The target is the sulfur carrier subunit of molybdopterin synthase from Acidobacteriota, a small protein that delivers sulfur during molybdenum cofactor synthesis.

Target sequence: MPASTAKENIEIDLLFFGATADISGVRRVKRRVSPEIKVSKMLEQVLGEYPKLSTLKLLVSLNREYSTGHEIIHDNDELAIFTAVSGG

Its site combines a helical stretch from Val39 to Gly48, further helical residues at Pro51, Ser54 and Thr55, and a strand from Leu58 to Val60. Loops add Leu56, Lys57, Ser67 to His70, and Ala84.

The binder is a nanobody, numbered sequentially along its chain rather than by an antibody scheme.

Starting design: QVQLQESGGGLVQAGGSLRLSCAASGTIDNILVMGWYRQAPGKERELVAGILASGNTFYADSVKSRFTISRDNAKNTVYLQMNSLKPEDTAVYYCAAKQWGILVEPYWGQGTQVTVSS

Structure prediction before any mutation:
């Protein structure tokens, strides 16, 4: 029987709220991403896709807990991107 | 916190070229993206170009094909090569970095003036 060949991509939910949703044009979207991706790497990809987010102060949560960016994202995880301050 | 210092701005005739530099210093860990924004008098600050930590680049439509962003990782420096400059490119150009500290925050340089004469 053959050995393991390659790791499969995972599927996650990206959530956007308020100003971040205005910029992305969506509130919730599914993404297929590399397995073992760190939150910081996923946010990097999001910033490349929606460059206007780069001007905002952001908070990021993974499965409803604030992220430090070092966590590994797993299949079916929920990553939410918020503005860190009101107004502005 | 990251500190950013721009250089390379100046006065140039239309059709000319300039190369801007942005050196990052201080705490340079966890920078997700670096890039350039510009602001002309009476206008809002707008994106010009960016480069992700991965090396992938993105550009505003108005500068695509004329401007090239690049990075020298050994010097922690990002460059903006601006070719075929037009009077409408006249603006203060700001280097920016998005860094994950406690929050994911933008940090800005002081800006460098680019003036394109007809």
């Amino acid at each position: 029987m053959p050995a393991s060949t390659a790791k499969e991509n995972i599927e996650i939910d990206l959530l956007f709220f308020g100003a971040t949703a205005d910029i992305s044009g969506v509130r919730r979207v599914k993404r297929r991403v590399s397995p073992e991706i760190k939150v910081s790497k996923m946010l990097e990809q999001v910033l490349g896709e929606y460059p206007k987010l780069s001007t905002l102060k952001l908070l990021v949560s993974l499965n409803r807990e604030y992220s430090t960016g070092h966590e590994i994202i797993h299949d079916n995880d929920e990553l939410a991107i918020f503005t860190a301050v009101s107004g502005g | 916190q990251v500190q950013l210092q721009e250089s390379g701005g100046g006065l140039v005739q239309a059709g000319g070229s300039l190369r801007l530099s942005c050196a990052a210093s201080g705490t340079i860990d966890n920078i997700l993206v670096m890039g350039w924004y510009r602001q002309a008098p009476g206008k809002e600050r707008e994106l010009v170009a960016g480069i992700l930590a991965s090396g992938n680049t993105f550009y505003a439509d108005s500068v695509k094909s004329r401007f090239t962003i690049s990075r020298d990782n050994a010097k922690n420096t990002v460059y903006l090569q601006m070719n075929s400059l037009k009077p409408e490119d006249t603006a203060v150009y700001y280097c920016a970095a998005k860094q994950w500290g406690i929050l994911v925050e933008p940090y800005w340089g002081q800006g460098t003036q680019v003036t394109v004469s007809s």

At the outset, its CDR1 and CDR2 loops rest on the helical part of the site, while CDR3 runs along the strand and reaches the loops. Every structure and every change in binding described here is computed, and none is measured.

Trial 1 changes Lys98 to Val and Pro106 to Ser, both in CDR3. According to the prediction, the pair makes the binder better at holding the target. Lys98 lies against the target's Leu47, Ser54 and Leu58 and hydrogen bonds to the backbone of Leu53, Ser54 and Leu56. Valine keeps only the packing on Leu47 and Ser54, and the binder's Val33 now meets Leu47 too. Ser106 trades proline's contact with the target's Thr55, Leu56 and Lys57 for a hydrogen bond to the backbone of Ser54. Removing a charge from among leucines may help, but this trial cannot separate the edits. Both carry forward.

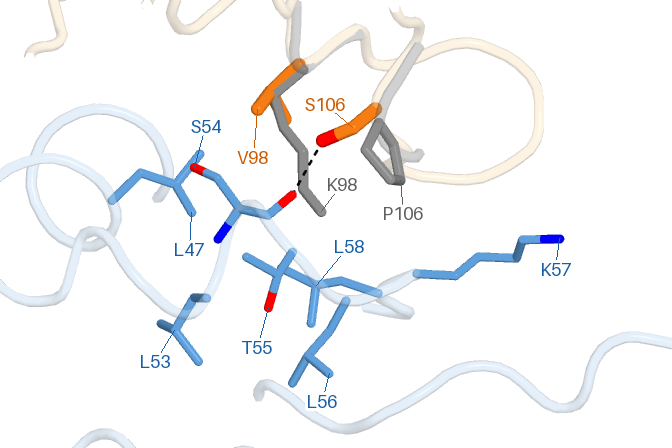
Lys98 to Val and Pro106 to Ser near the target's Leu47 and Leu53 to Leu58, with old side chains gray, new ones orange and target residues blue. The close-ups each come from a single predicted structure, whose polar contacts are dashed; the discussion ignores those that don't recur across predictions.

Trial 2 changes Phe58 to Val in CDR2. Following this edit, the modelled complex is less stable than with the best design so far. The phenyl ring covers the target's Gly48 and Pro51, whereas valine reaches only Gly48, and the binder's Ala53 loses its backbone hydrogen bond to Glu44. Glycine and proline offer a shallow surface that probably suits a broad ring. Phe58 stays.

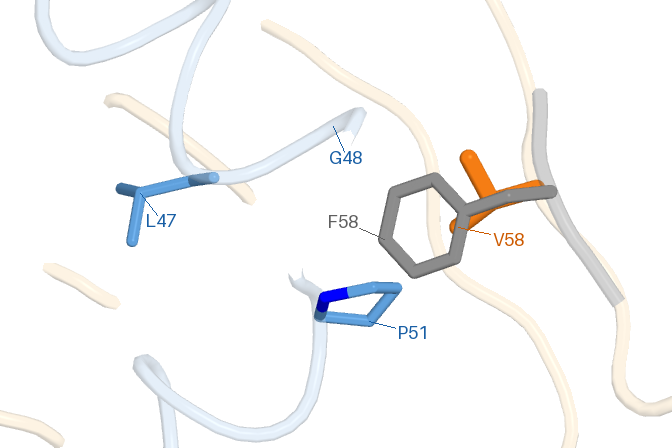
Phe58 to Val, with the target's Leu47, Gly48 and Pro51.

Trial 3 pairs Ala53 to Gly in CDR2 with Ser106 to Asp in CDR3. I'd call this combination a heavy loser for predicted binding. Ala53 and Ser106 hydrogen bond to the target's Glu44 and Ser54 respectively, but the variant cannot be placed reliably, so its contacts are unknown. Glycine could loosen its loop, and aspartate brings a charge close to the target's backbone. Either might be responsible, and neither is kept.

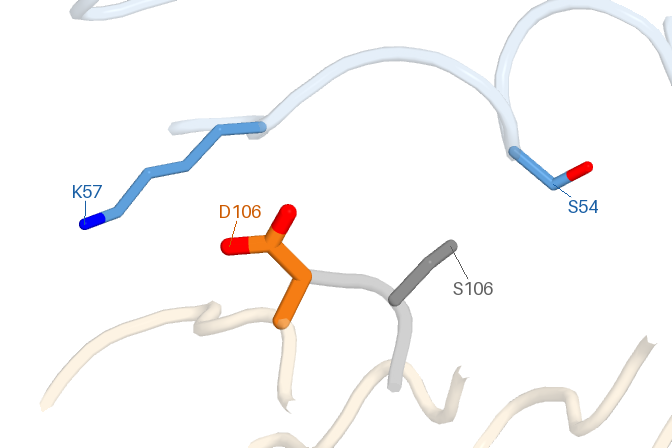
Ser106 to Asp, with the target's Ser54 and Lys57.

Trial 4 changes Leu52 to Phe in CDR2. This variant is expected to bind far less avidly than the best design so far. Leucine sits against the target's Glu44 and Gly48, and with phenylalanine no trustworthy arrangement emerges. A side chain this close to a helix may need a particular shape, which the rigid ring lacks. Leu52 remains.

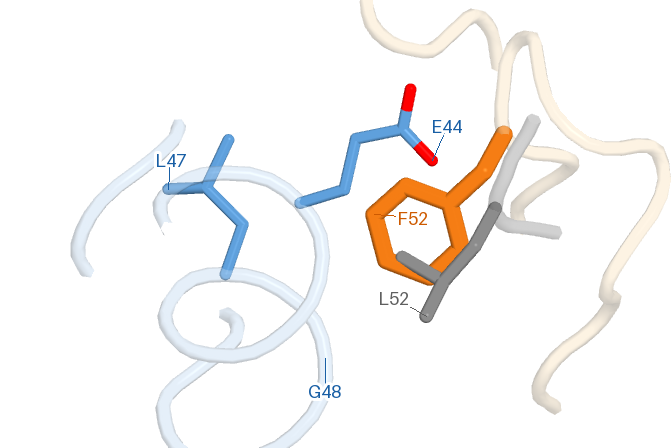
Leu52 to Phe, with the target's Glu44, Leu47 and Gly48.

Trial 5 changes the binder's Ser54 to Asn in CDR2. The prediction is that this makes the binder worse at holding the target. Serine hydrogen bonds to the target's Glu44 through both backbone and side chain. Asparagine retains the backbone bond, but its side chain merely rests on the glutamate. The short hydroxyl seems to be at the right distance for the carboxylate, so serine is retained.

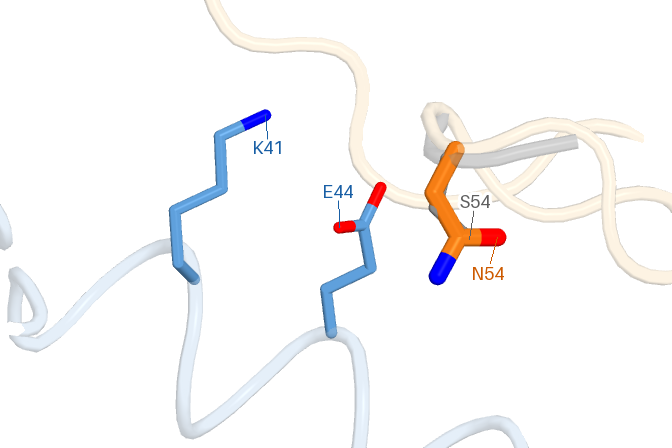
The binder's Ser54 to Asn, with the target's Lys41 and Glu44.

Trial 6 changes Leu32 to Ser in CDR1. After this edit, the computed complex is much less stable. Leu32 nestles against the target's Leu43 and Leu47, and the serine variant has no dependable position on the target. A small polar side chain would presumably leave these greasy residues poorly covered. The edit is dropped.

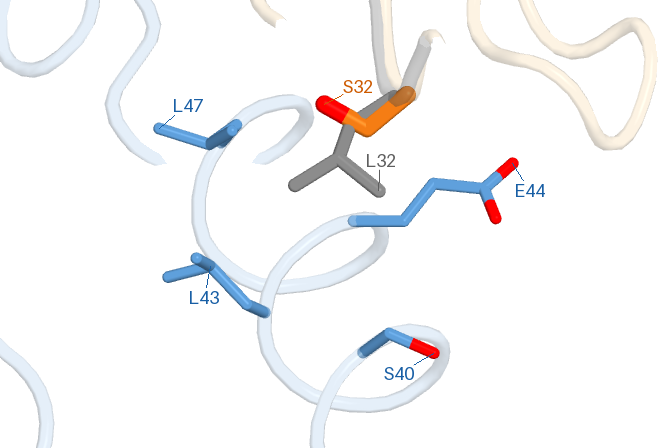
Leu32 to Ser, laid onto the earlier design's pose, with the target's Ser40, Leu43, Glu44 and Leu47.

Trial 7 changes Leu52 to Met. I'd call it a clear loser for predicted binding, far behind the best design so far. Methionine still touches the target's Glu44 but leaves Gly48. The binder's Leu32 also loses the target's Leu47, and Ala53 loses its bond to Glu44. Since phenylalanine fares badly too, hydrophobicity alone seems insufficient here, and leucine's branched shape may seat its neighbours against the helix. It stays.

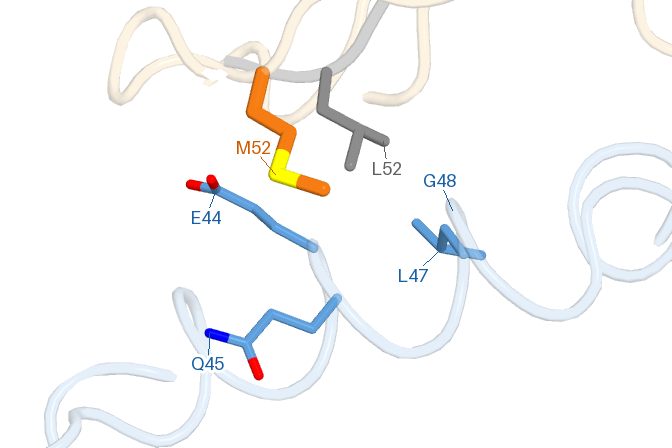
Leu52 to Met, with the target's Glu44, Gln45, Leu47 and Gly48.

Trial 8 changes Leu103 to Tyr in CDR3. This variant is predicted to bind far more avidly than the best design so far. Both side chains touch the target's Lys57, Leu59 and Ala84, and the binder's Glu105 actually loses its salt bridge to Lys57, so the contacts alone do not explain the gain. The larger ring may cover the same patch more fully while its hydroxyl tolerates exposure to water. Tyr103 carries forward.

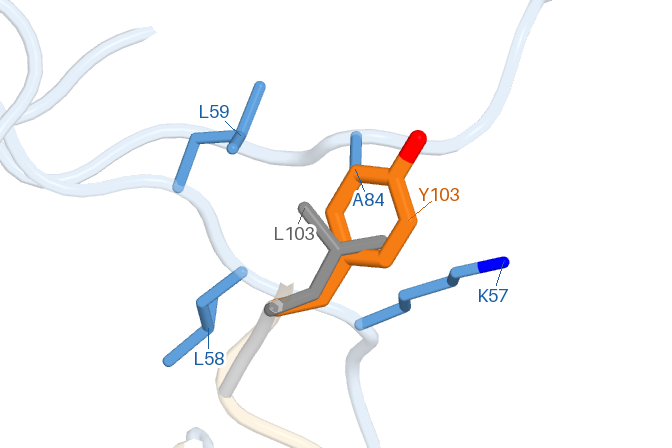
Leu103 to Tyr, with the target's Lys57, Leu58, Leu59 and Ala84.

Trial 9 changes Trp100 to Thr in CDR3. According to the prediction, this leaves the binder much worse at holding the target. Tryptophan spans the target's Val39, Ser40, Leu43, Val60 and Ser67 to Gly69, bridging helix, strand and loop. Threonine offers only a hydrogen bond to the backbone of Thr68, and the binder's Val104 loses touch with Leu43. That polar link apparently cannot replace so much buried surface. Trp100 is kept.

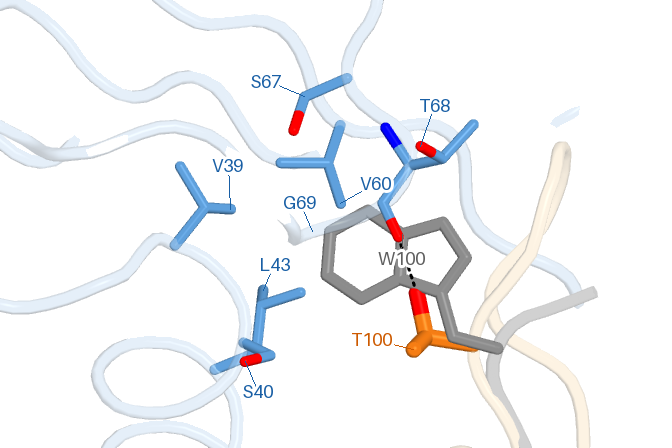
Trp100 to Thr, with the target's Val39, Ser40, Leu43, Val60 and Ser67 to Gly69.

Trial 10 combines Val33 to Thr in CDR1 with Phe58 to Leu. Following these edits, the predicted complex is less stable. Threonine, similar in shape to valine, maintains the contact with the target's Leu47. Leu58 in the binder reaches the target's Gly48 but misses Pro51. That loss is the visible change, although a hydroxyl beside Leu47 could also carry a cost. Neither edit goes forward.

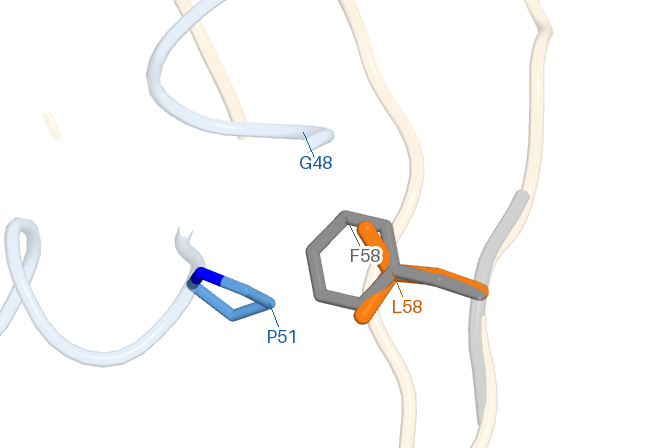
Phe58 to Leu, with the target's Gly48 and Pro51.

Trial 11 combines Leu32 to Phe with Ser106 to Asp. In the model, I'd call the pair a major loser for binding. No convincing complex forms, so there is nothing to compare with Leu32's packing on the target's Leu43 and Leu47 or Ser106's bond to its Ser54. The ring might crowd the helix, but aspartate also appears in trial 3, so phenylalanine cannot be singled out. Both are discarded.

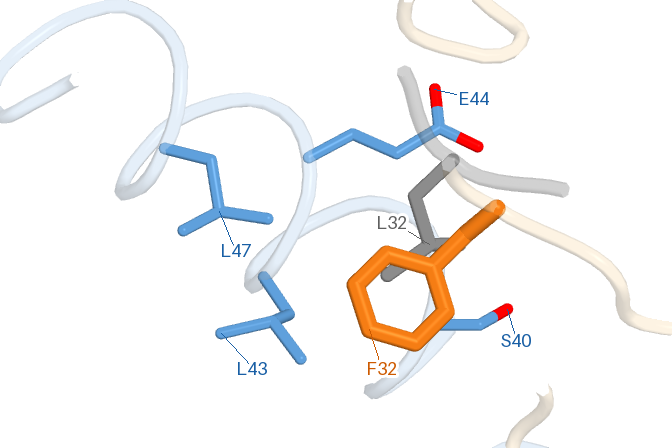
Leu32 to Phe, with the target's Ser40, Leu43, Glu44 and Leu47.

Trial 12 makes Phe58 to Leu on its own. The variant is expected to bind less avidly than the best design so far. Again the target's Gly48 stays covered and Pro51 does not. This edit is enough for a setback like that of trial 10, leaving the effect of Thr33 unsettled. Valine and leucine miss the same proline, which suggests that the ring's reach matters. Phe58 stays.

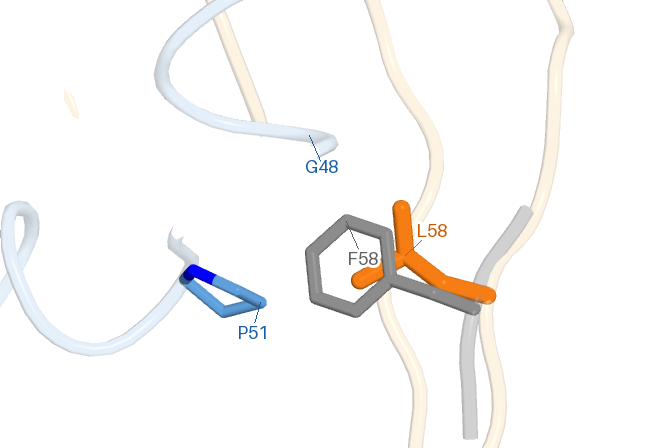
Phe58 to Leu alone, with the target's Gly48 and Pro51.

Trial 13 makes Ser106 to Asp on its own. By the prediction, it makes the binder far worse at holding the target. Serine bonds to the backbone of the target's Ser54, while the aspartate variant again finds no reliable placement. A carboxylate may be poorly tolerated near backbone oxygens, even with Lys57 nearby. Aspartate alone could account for trials 3 and 11, so those say little about Gly53 or Phe32. It is rejected.

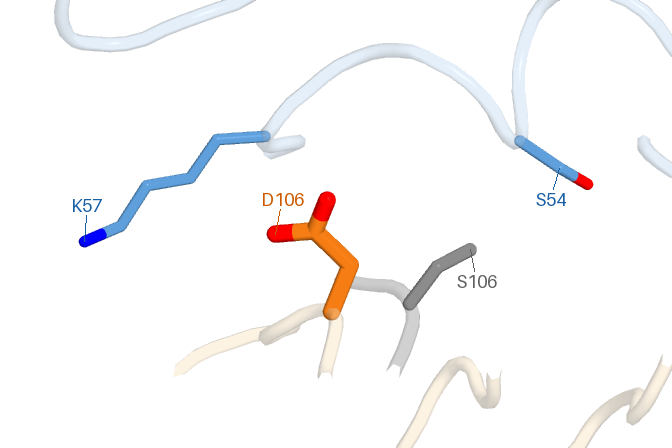
Ser106 to Asp alone, with the target's Ser54 and Lys57.

Trial 14 changes Leu32 to Ile. With this edit, the computed complex is much less stable. Leucine's fit against the target's Leu43 and Leu47 gives way to an uncertain arrangement. Isoleucine has the same size and is just as hydrophobic, but it branches nearer the backbone. Together with the serine result, this suggests that the position needs both nonpolar bulk and the right shape. Leu32 remains.

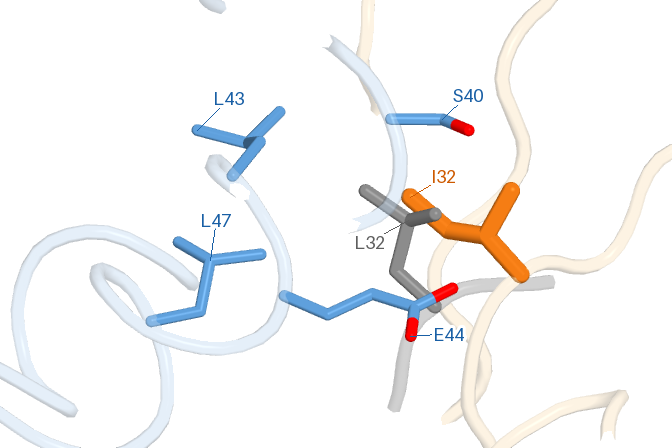
Leu32 to Ile, with the target's Ser40, Leu43, Glu44 and Leu47.

Trial 15 changes Val104 to Ala in CDR3. I'd call it neutral for predicted binding. Alanine gives up valine's packing on the target's Leu43 and Leu58 but preserves the backbone-to-backbone hydrogen bond with Leu58. This position probably contributes mainly through its main chain, paired with the target's strand. With nothing gained, valine stays.

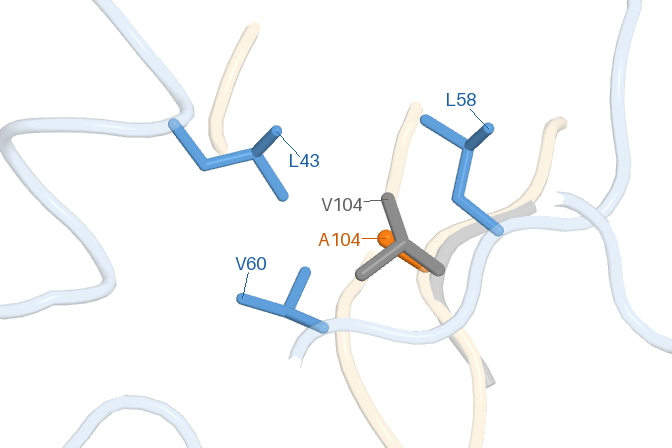
Val104 to Ala, with the target's Leu43, Leu58 and Val60.

Trial 16 changes the binder's Ser54 to Arg. The model expects this variant to bind far less avidly than the best design so far. The backbone bond to the target's Glu44 survives, but the side-chain bond disappears and no salt bridge replaces it. As with asparagine, a longer side chain seems unable to reproduce serine's geometry, and the target's nearby Lys41 may also repel arginine. Serine is kept.

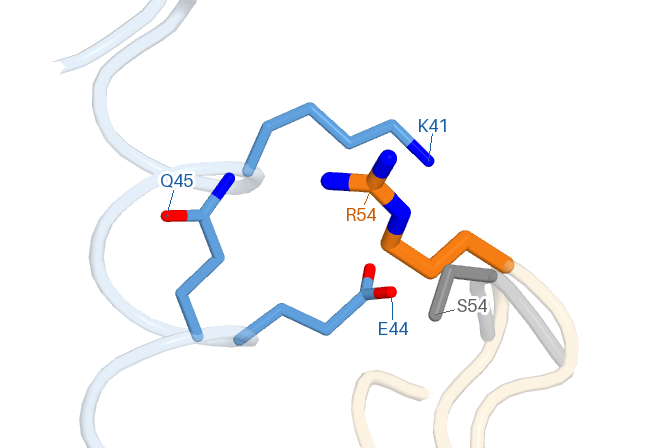
The binder's Ser54 to Arg, with the target's Lys41, Glu44 and Gln45.

Trial 17 changes Ser106 to Pro, restoring the starting residue. According to the prediction, this makes the binder better at holding the target. The hydrogen bond to the backbone of the target's Ser54 is exchanged for packing on Thr55, and proline may also stiffen CDR3. This suggests that Val98 drove the gain in trial 1, although Tyr103 has since changed the surroundings. Pro106 carries forward.

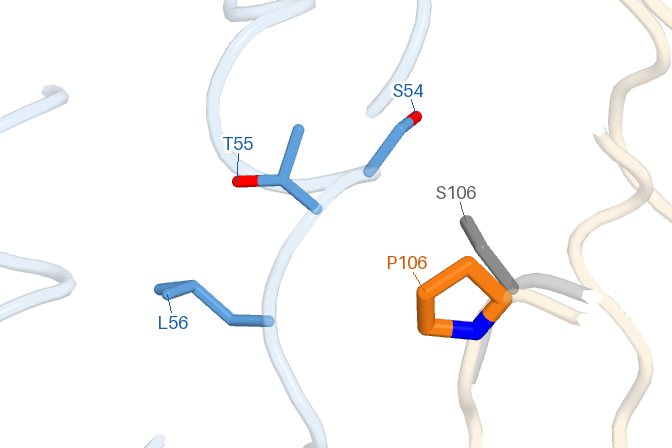
Ser106 to Pro, with the target's Ser54, Thr55 and Leu56.

The best design overall is the one from trial 17, which differs from the start by Lys98 to Val and Leu103 to Tyr. Its interface is modelled with confidence, and it is predicted to bind far better than the starting design.

Final design: QVQLQESGGGLVQAGGSLRLSCAASGTIDNILVMGWYRQAPGKERELVAGILASGNTFYADSVKSRFTISRDNAKNTVYLQMNSLKPEDTAVYYCAAVQWGIYVEPYWGQGTQVTVSS

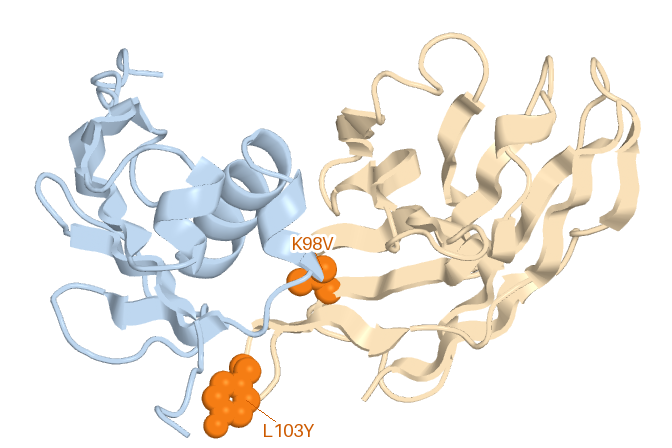
The whole final complex, with the target pale blue, the binder pale orange and side chains that differ from the start as orange spheres.

For this target, the predictions favor closely fitted nonpolar side chains supported by well-placed hydrogen bonds. Along the helical face, they favor the binder's Leu32 against the target's Leu43 and Leu47, Leu52 against Glu44 and Gly48, and an aromatic ring at position 58 that reaches Pro51. The target's Glu44 is best served by the backbone of the binder's Ala53 and by a small serine at position 54.

In CDR3, they favor tryptophan at 100 to bridge helix, strand and loop, tyrosine at 103 over the target's Lys57, Leu59 and Ala84, proline at 106 against Thr55, and probably valine over lysine at 98. Position 104 keeps its backbone bond to the target's Leu58 with either valine or alanine. They argue against shrinking the rings at 58 and 100, lengthening the side chain at 54, placing aspartate at 106, or exchanging the leucines at 32 and 52, even for hydrophobic residues of similar size.